Shaping a minibinder against an IrrE N-terminal-like domain-containing protein

A lone histidine, set on a loop beside strands rich in valine, leucine and threonine, marked the binding site on the target, an IrrE N-terminal-like domain-containing protein from Thermoanaerobacteraceae. All structures and binding effects here were computed rather than measured, so experiments might show otherwise.

Target sequence: MNIKTIAEEIYNMYHTRDPREIVNYMGGVVVYTNHLDNNILGLSTVTNNNLWIIGVNSKIHNSQLVRFVIAHEIGHKVLHGLSSDTFLKRNTLFNLGKLENQADEFALNLLYSDEDLKDILEYVGSELFCTAFKINHSVFEKVVRERLLKSEI

Starting binder, 91 residues: MKSVEELIKEVAIDFESDDYVERVREVVERIFEEYGDDSELIIEALEILRDELVDAAFDFQDEGLEEEAARAAEAAVIVQGYIKKEIYKNQ

Predicted starting complex, target first:
């Protein structure tokens, strides 16, 4: 599975990196609520009729984190085709970490241009960014290598 | 044993009322009371409730009732949180 290519196809299809616009084009709805557990940044559900709702924890104050949370949930819809609770039912704990990393990799490739990634590296640093966004550092490194070091292939 | 549909009717959630979250939580509480310690039955019941709320959200949207649609969508997300928590409890 080439997650970079899949994210690029979404960008090319809709001509935007804005995750709220992408959800709207895909027929989904984004809602905000302060009634989620504090450790849940976001979640989503997809019904059998393909009705799709993304919930975002309204306690998130960082607008860039909100965008990342929405993009992460788009990743689950595009890559995994099911709601996050269905992943939990079908997968062992070992597989769940892989699926979460895939959604993060998708989100990084969807949201950020090469210039954005360079700015993150220069002005924030990979360790602080990954800690703040709860991203596995190896996923971020993979994206950087594919986009900034190997993009000519 | 009452069905989720009967519980929904008894609580009679009004998405125009500011207490809609409390009413949704009441249905959830009744699901736990009705189905006891059977986590699989609880998850199935919560999924029915969540699906009904999702359907309501999009029905309200089609009718142009934006506030009710947003509240029903929020309620569906809240129930999804309960589903996720119950699934993790079994892992």
């Amino acid at each position: 599975m080439n997650i970079k290519t899949i994210a690029e196809e979404i960008y090319n299809m809709y001509h935007t990196r804005d995750p709220r616009e992408i959800v709207n084009y895909m027929g989904g709805v984004v809602v905000y609520t302060n009634h989620l557990d504090n450790n849940i940044l976001g979640l989503s559900t997809v019904t059998n009729n393909n009705l799709w709702i993304i919930g975002v924890n309204s306690k998130i104050h960082n607008s860039q984190l909100v965008r990342f949370v929405i993009a992460h949930e788009i990743g689950h819809k595009v890559l995994h085709g099911l709601s996050s609770d269905t992943f939990l039912k079908r997968n062992t704990l070992f597989n769940l970490g892989k699926l979460e990393n895939q959604a993060d990799e998708f989100a990084l490739n969807l949201l950020y241009s090469d210039e954005d990634l360079k700015d993150i590296l220069e002005y924030v640093g990979s360790e602080l960014f990954c800690t703040a966004f709860k991203i596995n550092h190896s996923v971020f490194e993979k994206v950087v290598r594919e986009r900034l070091l190997k993009s000519e292939i | 044993m009452k069905s989720v549909e009967e519980l929904i009717k008894e609580v009679a959630i009004d998405f125009e009322s500011d207490d809609y979250v409390e009413r949704v939580r009441e249905v959830v509480e009744r699901i736990f009371e009705e189905y006891g310690d059977d986590s699989e039955l609880i998850i199935e019941a919560l999924e029915i409730l969540r699906d009904e709320l999702v359907d309501a959200a999009f029905d309200f949207q089609d009718e142009g009732l934006e506030e009710e649609a947003a509240r029903a969508a929020e309620a569906a997300v809240i129930v999804q949180g309960y589903i996720k928590k119950e699934i993790y409890k079994n892992q």

The starting binder approached mainly through helices 3 and 4. On helix 3, V54 and F58 lay against target L51 and I53, while R50 hydrogen-bonded to target T45. Helix 4 set V77 against target V31, L36, L43 and G55, flanked by hydrogen bonds from binder E74 and Q80. The target's histidine, H35, met binder V21, R25 and I78.

1. The first candidate combined I42V and A57Y on helix 3 with A76V on helix 4. Of the old residues, only A76 reached the target, grazing its I53. The predicted consequence was improved binding, and this became the running best. Y57 now rested on target L51 and V76 on target I53, while V42 made no lasting contact. Better coverage of these hydrophobic strand residues probably helped, though no single mutation could be credited.

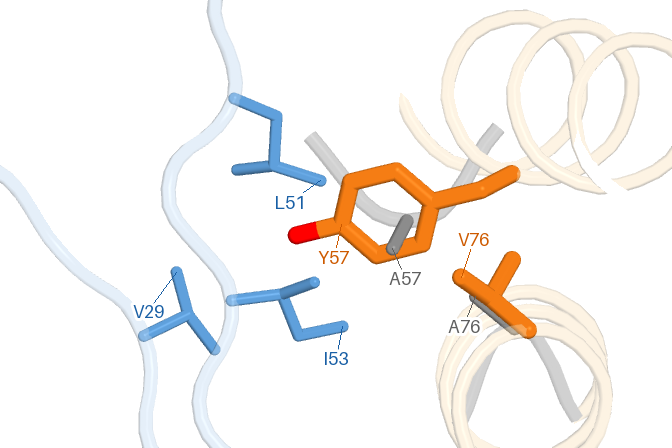
A57Y and A76V near target V29, L51 and I53, with old side chains gray, new ones orange and target residues blue. Throughout, dashed lines are the polar contacts of just the one model drawn; a bond that most other predictions lack is treated as absent in the text.

2. Next came I43V and D51E on helix 3, with V77L. I43 had no stable contact, D51 touched target N48, and V77 nestled among target V31, L36, I53 and G55. Against the running best, the candidate likely lost heavily on binding. E51 kept its partner, V43 brushed target K89, and L77 exchanged target L36 for L43, which binder Q80 lost. The longer leucine may have crowded a snug patch.

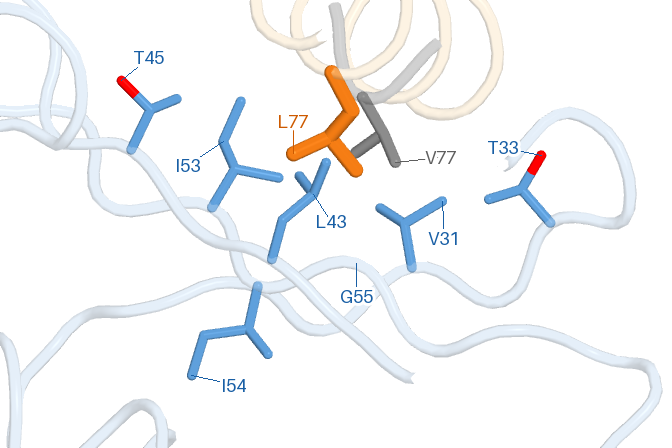
V77L beside target V31, L43, I53 and G55.

3. D55N and F58Y altered helix 3, where D55 grazed target N49 and F58 lay against target N49 and L51. Benchmarked against the running best, the pair ranked lower for predicted binding. N55 still grazed target N49, but Y58 retained only target L51. Either the added hydroxyl or the lost charge may have suited this loop poorly.

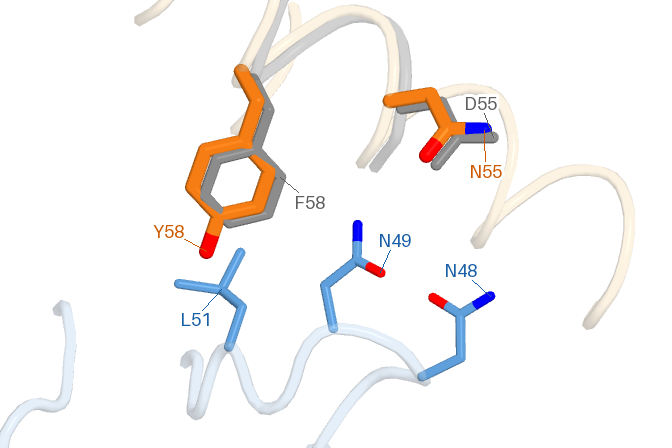
F58Y and D55N near target N48, N49 and L51.

4. E74I and I87L changed helix 4, where E74 hydrogen-bonded to target T33 and I87 touched target L88. The computed consequence was much worse binding. I74 only skimmed target V31, T33 and H35, while L87 met target D85 and K89. Isoleucine's side chain cannot accept a hydrogen bond from threonine, which plausibly explained part of the loss.

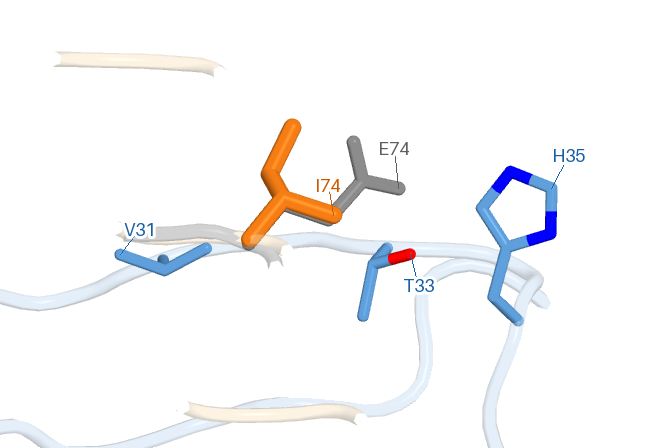
E74I beside target V31, T33 and H35.

5. I43V returned with K84H on helix 4. I43 lacked a regular partner, and K84 hydrogen-bonded to the backbone of target G42. Against the running best, the pair likely tied on binding, and it was not kept. V43 brushed target K89, and H84 skimmed target L43, S44 and D85. The hydrogen bonds from binder K84 and R50 both disappeared, suggesting that neither was essential.

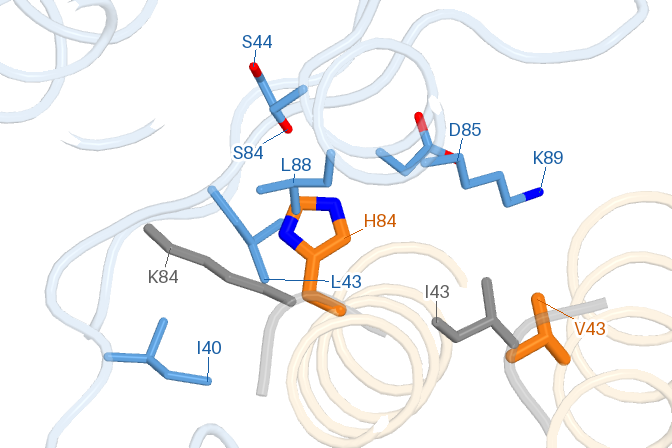
K84H and I43V near target L43, S44, D85 and K89.

6. On helix 4, V76F and K85N replaced a valine resting on target I53 and a lysine salt-bridged to target D37. This variant ranked below the running best for predicted binding. F76 spread across target T45, T47 and I53, and N85 hydrogen-bonded to target D37 and N39, while binder R50 and V54 lost contacts. The ring may have crowded helix 3, or the missing salt bridge may have mattered.

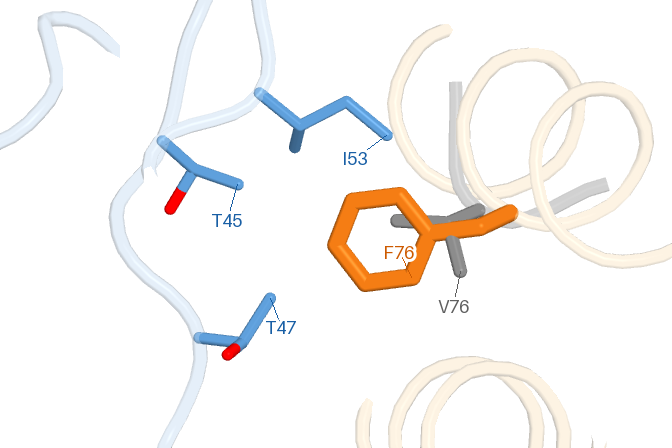
V76F beside target T45, T47 and I53.

7. L65N changed a binder loop residue with no lasting target contact. Its predicted consequence was improved binding, making this the running best. N65 found no partner either, and binder Q91 slipped off target L96, so the contacts did not explain the gain. Asparagine may simply have suited the loop's conformation better.

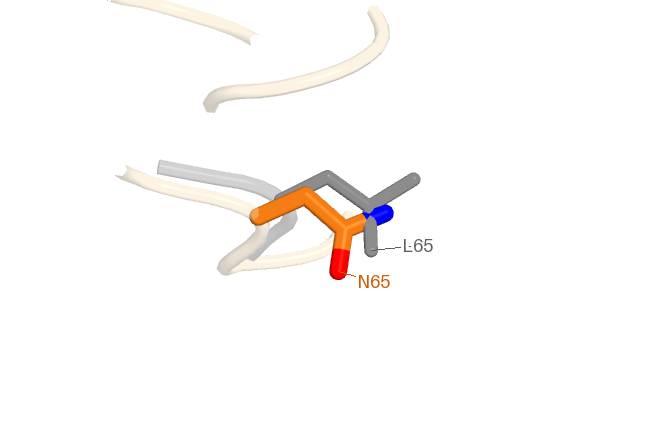
L65N, with no target residue close enough to draw.

8. E22D on helix 2 accompanied Q80L on helix 4. E22 had no stable contact, whereas Q80 lay against target L43, T45 and D85, hydrogen-bonding to the last. Against the running best, the candidate likely tied on binding and was set aside. D22 stayed free, and L80 kept target L43 and T45. Hydrophobic packing perhaps compensated for the lost hydrogen bond.

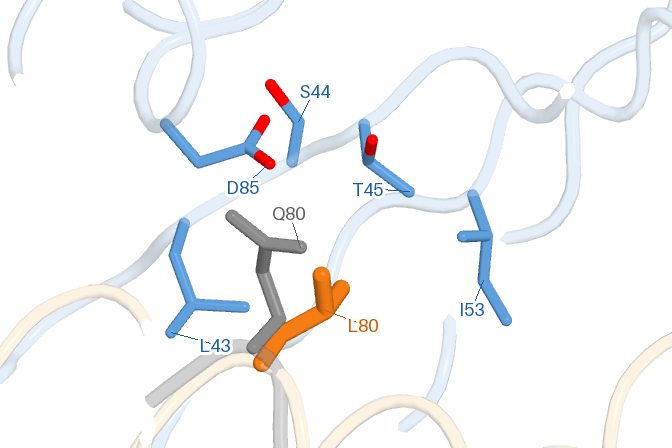
Q80L near target L43, T45 and D85.

9. Y57E put an acid in place of the helix 3 ring that covered target L51. The variant ranked about level with the running best for modelled binding, and tyrosine stayed. E57 made no lasting contact, and binder F58 and V76 also lost packing, while Q91 regained target L96. The tyrosine therefore seemed dispensable, despite having arrived in a successful candidate.

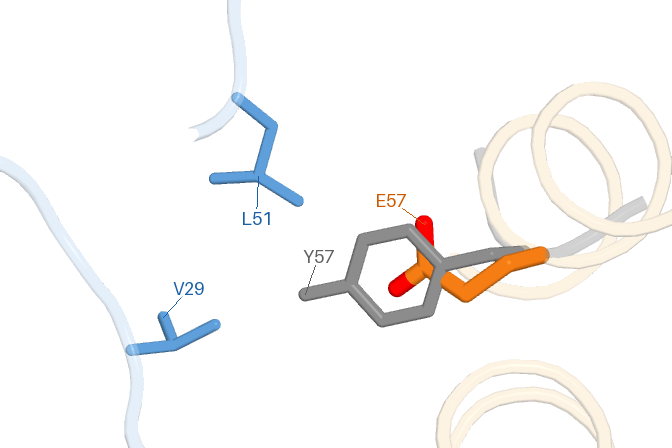
Y57E beside target V29 and L51.

10. Q80R was paired with Q91V at the binder's C-terminus. Q80 contacted target L43, T45 and D85, and Q91 grazed target L93 and L96. Predicted binding worsened sharply. R80 kept target L43 and T45 and bonded to the backbone of target S44, but formed no salt bridge with target D85; V91 only brushed target L93. Since leucine had been tolerated at position 80, arginine's length or charge was a plausible cause, though Q91V could have contributed.

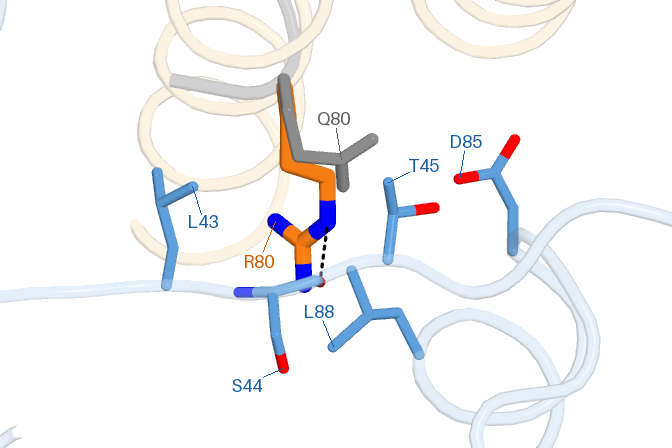
Q80R near target L43, S44, T45 and D85.

11. D55E, F58Y and Q91M came together. D55 had grazed target N49, F58 had covered target N49 and L51, and Q91 had skimmed target L93 and L96. Against the running best, the trio likely lost on binding. M91 settled onto both leucines, but E55 lost contact and Y58 again kept only target L51. The repetition suggested that phenylalanine fitted better, although F58Y was never tested alone.

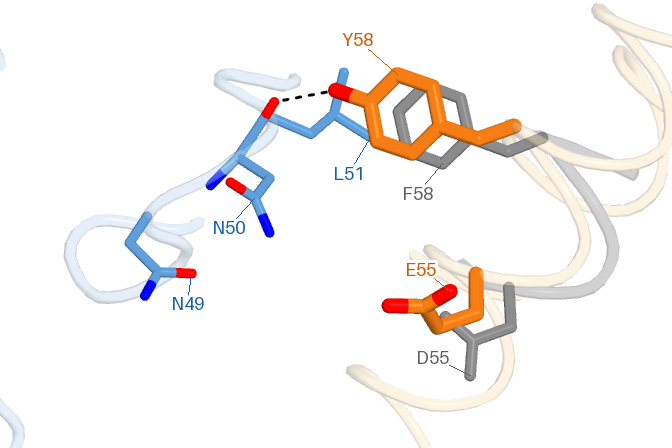
F58Y and D55E beside target N49, N50 and L51.

12. This candidate carried D51T, F58V and E74I. D51 had brushed target N48, F58 had lain on target N49 and L51, and E74 had bonded to target T33. Benchmarked against the running best, it ranked lower for predicted binding. T51 lost contact, V58 scarcely reached target L51, and I74 touched target T33 without a hydrogen bond. Reduced packing and lost polar contacts, including binder K85's salt bridge, probably shared the blame.

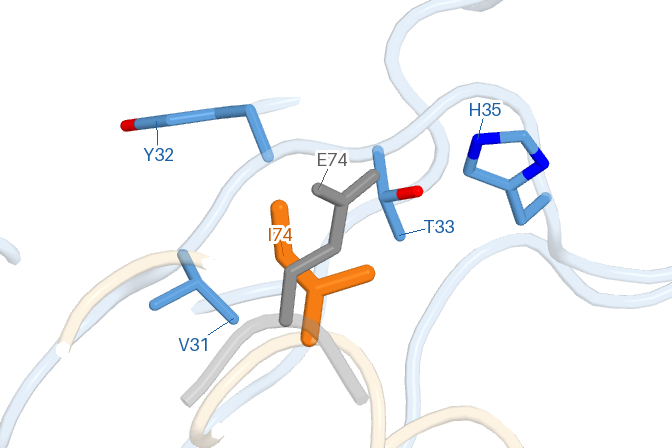
E74I near target V31, Y32, T33 and H35.

13. V54A and Y82A trimmed helices 3 and 4. V54 had touched target T47, while Y82 had no regular partner. The predicted consequence was improved binding, and both mutations joined the running best. A54 met target T47 and L51, and A82 remained free. Binder R50 also reached target T47, D51 bonded to the backbone of target N48, and I87 met target D85. A smaller residue at position 54 may have let helix 3 settle closer, though Y82A could have acted indirectly.

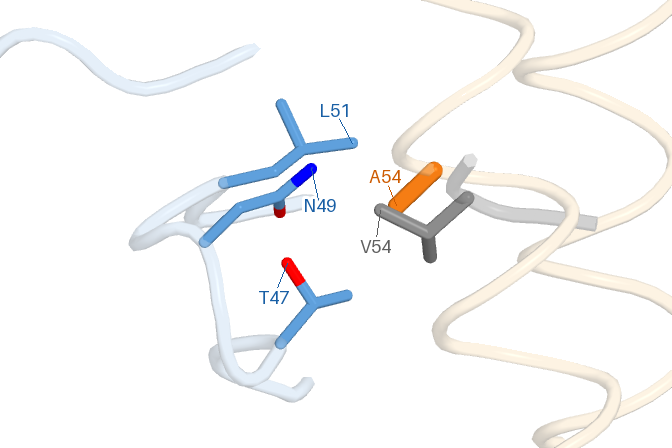
V54A beside target T47, N49 and L51.

14. E40M replaced a helix 3 glutamate that made no stable target contact. Against the running best, it likely tied on binding and was not adopted. M40 was similarly unengaged, which probably explained the tie, despite small changes elsewhere such as a hydrogen bond from binder Y88 to target E100.

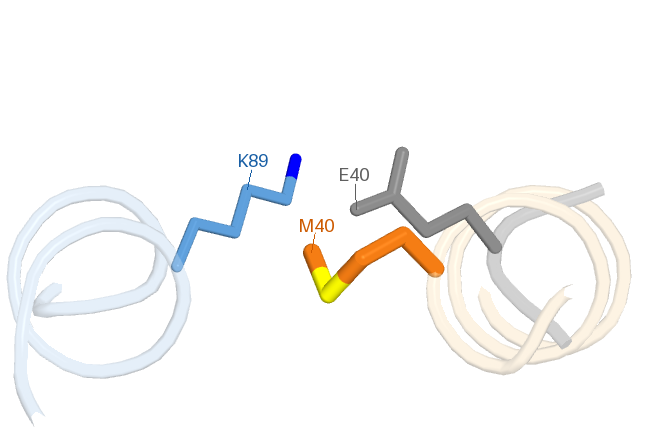
E40M near target K89.

15. A54Y was combined with I78S and G81Y on helix 4. A54 had rested on target T47 and L51, I78 had touched target H35, and G81 had grazed target L36, I40 and L43. The variant ranked far below the running best for predicted binding. Y54 hydrogen-bonded to target T47 and the N49 backbone, S78 to target H35, and Y81 to target D37. Yet the binder shifted, and its R50 and D51 lost hydrogen bonds. Bulky rings in tight spaces probably displaced the helices, outweighing the new contacts.

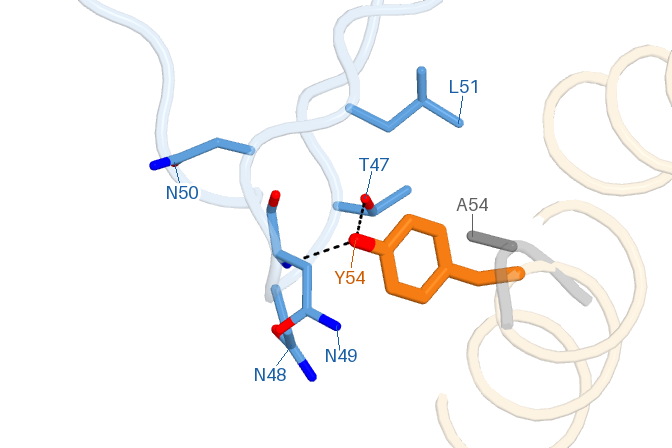
A54Y beside target T47, N48, N49 and L51.

16. R25K, A54V and A73E spanned helices 2, 3 and 4. R25 had hydrogen-bonded to target H35, A54 had met target T47 and L51, and A73 had skimmed target V31 and I53. Computed binding worsened. K25 merely brushed the histidine, V54 kept only target T47, and E73 pressed against hydrophobic target V31, an awkward neighbor for a charge. Binder R50 and D51 lost the contacts gained in candidate 13, supporting the inference that position 54 preferred alanine.

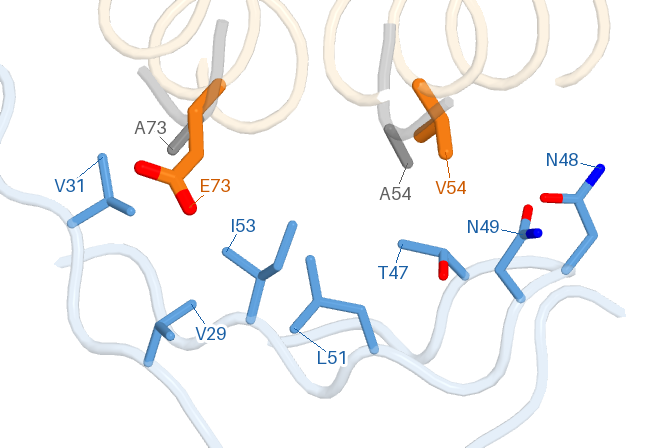
A54V and A73E near target V31, T47, L51 and I53.

17. A54R, F58T and G81S replaced an alanine on target T47 and L51, a ring on target N49 and L51, and a glycine grazing target L36, I40 and L43. Against the running best, the candidate likely lost on binding by a wide margin. R54 and S81 kept their predecessors' partners, but T58 lost contact and binder D51 left target N48. Crowding at position 54 and the missing ring probably loosened helix 3 together.

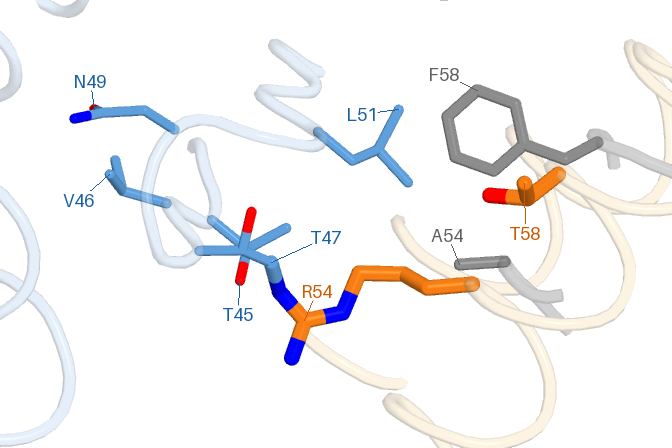
A54R and F58T beside target T47, N49 and L51.

The overall best was candidate 13, carrying I42V, V54A, A57Y, L65N, A76V and Y82A. It ranked far above the start for predicted binding, and its interface was modelled with confidence.

Final binder: MKSVEELIKEVAIDFESDDYVERVREVVERIFEEYGDDSELVIEALEILRDELADAYFDFQDEGNEEEAARAAEAVVIVQGAIKKEIYKNQ

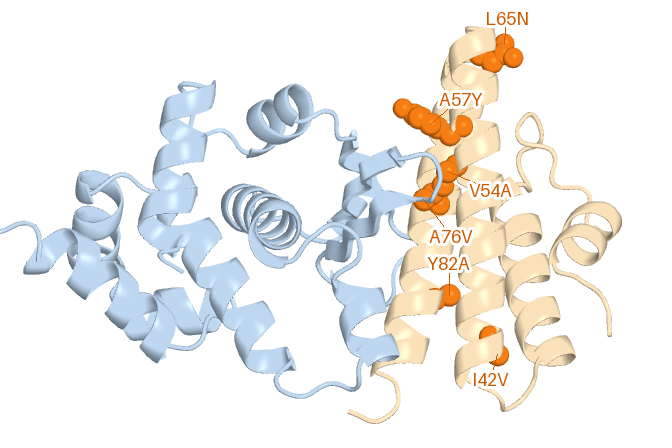
The final complex, with the target pale blue, the binder pale orange and side chains differing from the start as orange spheres.

The predictions favored compact hydrophobic side chains against the target's strands: binder A54 on target T47 and L51, V76 on target I53, and V77 among target V31, L36, I53 and G55. They also favored phenylalanine at binder position 58, a hydrogen-bonding glutamate at 74 facing target T33, and asparagine in the loop at 65. Around this core, binder D51, D55 and K85 made polar contacts with target N48, N49 and D37 respectively, and binder R25 bonded to target H35. Binder position 80 accepted glutamine or leucine, and 57 accepted tyrosine or glutamate. The predictions disfavored candidates with added bulk at binder positions 54, 76, 77 or 81, a charge at 73 or 80, or replacements for F58 or E74, though each of these cautions rested on mutations made in combination.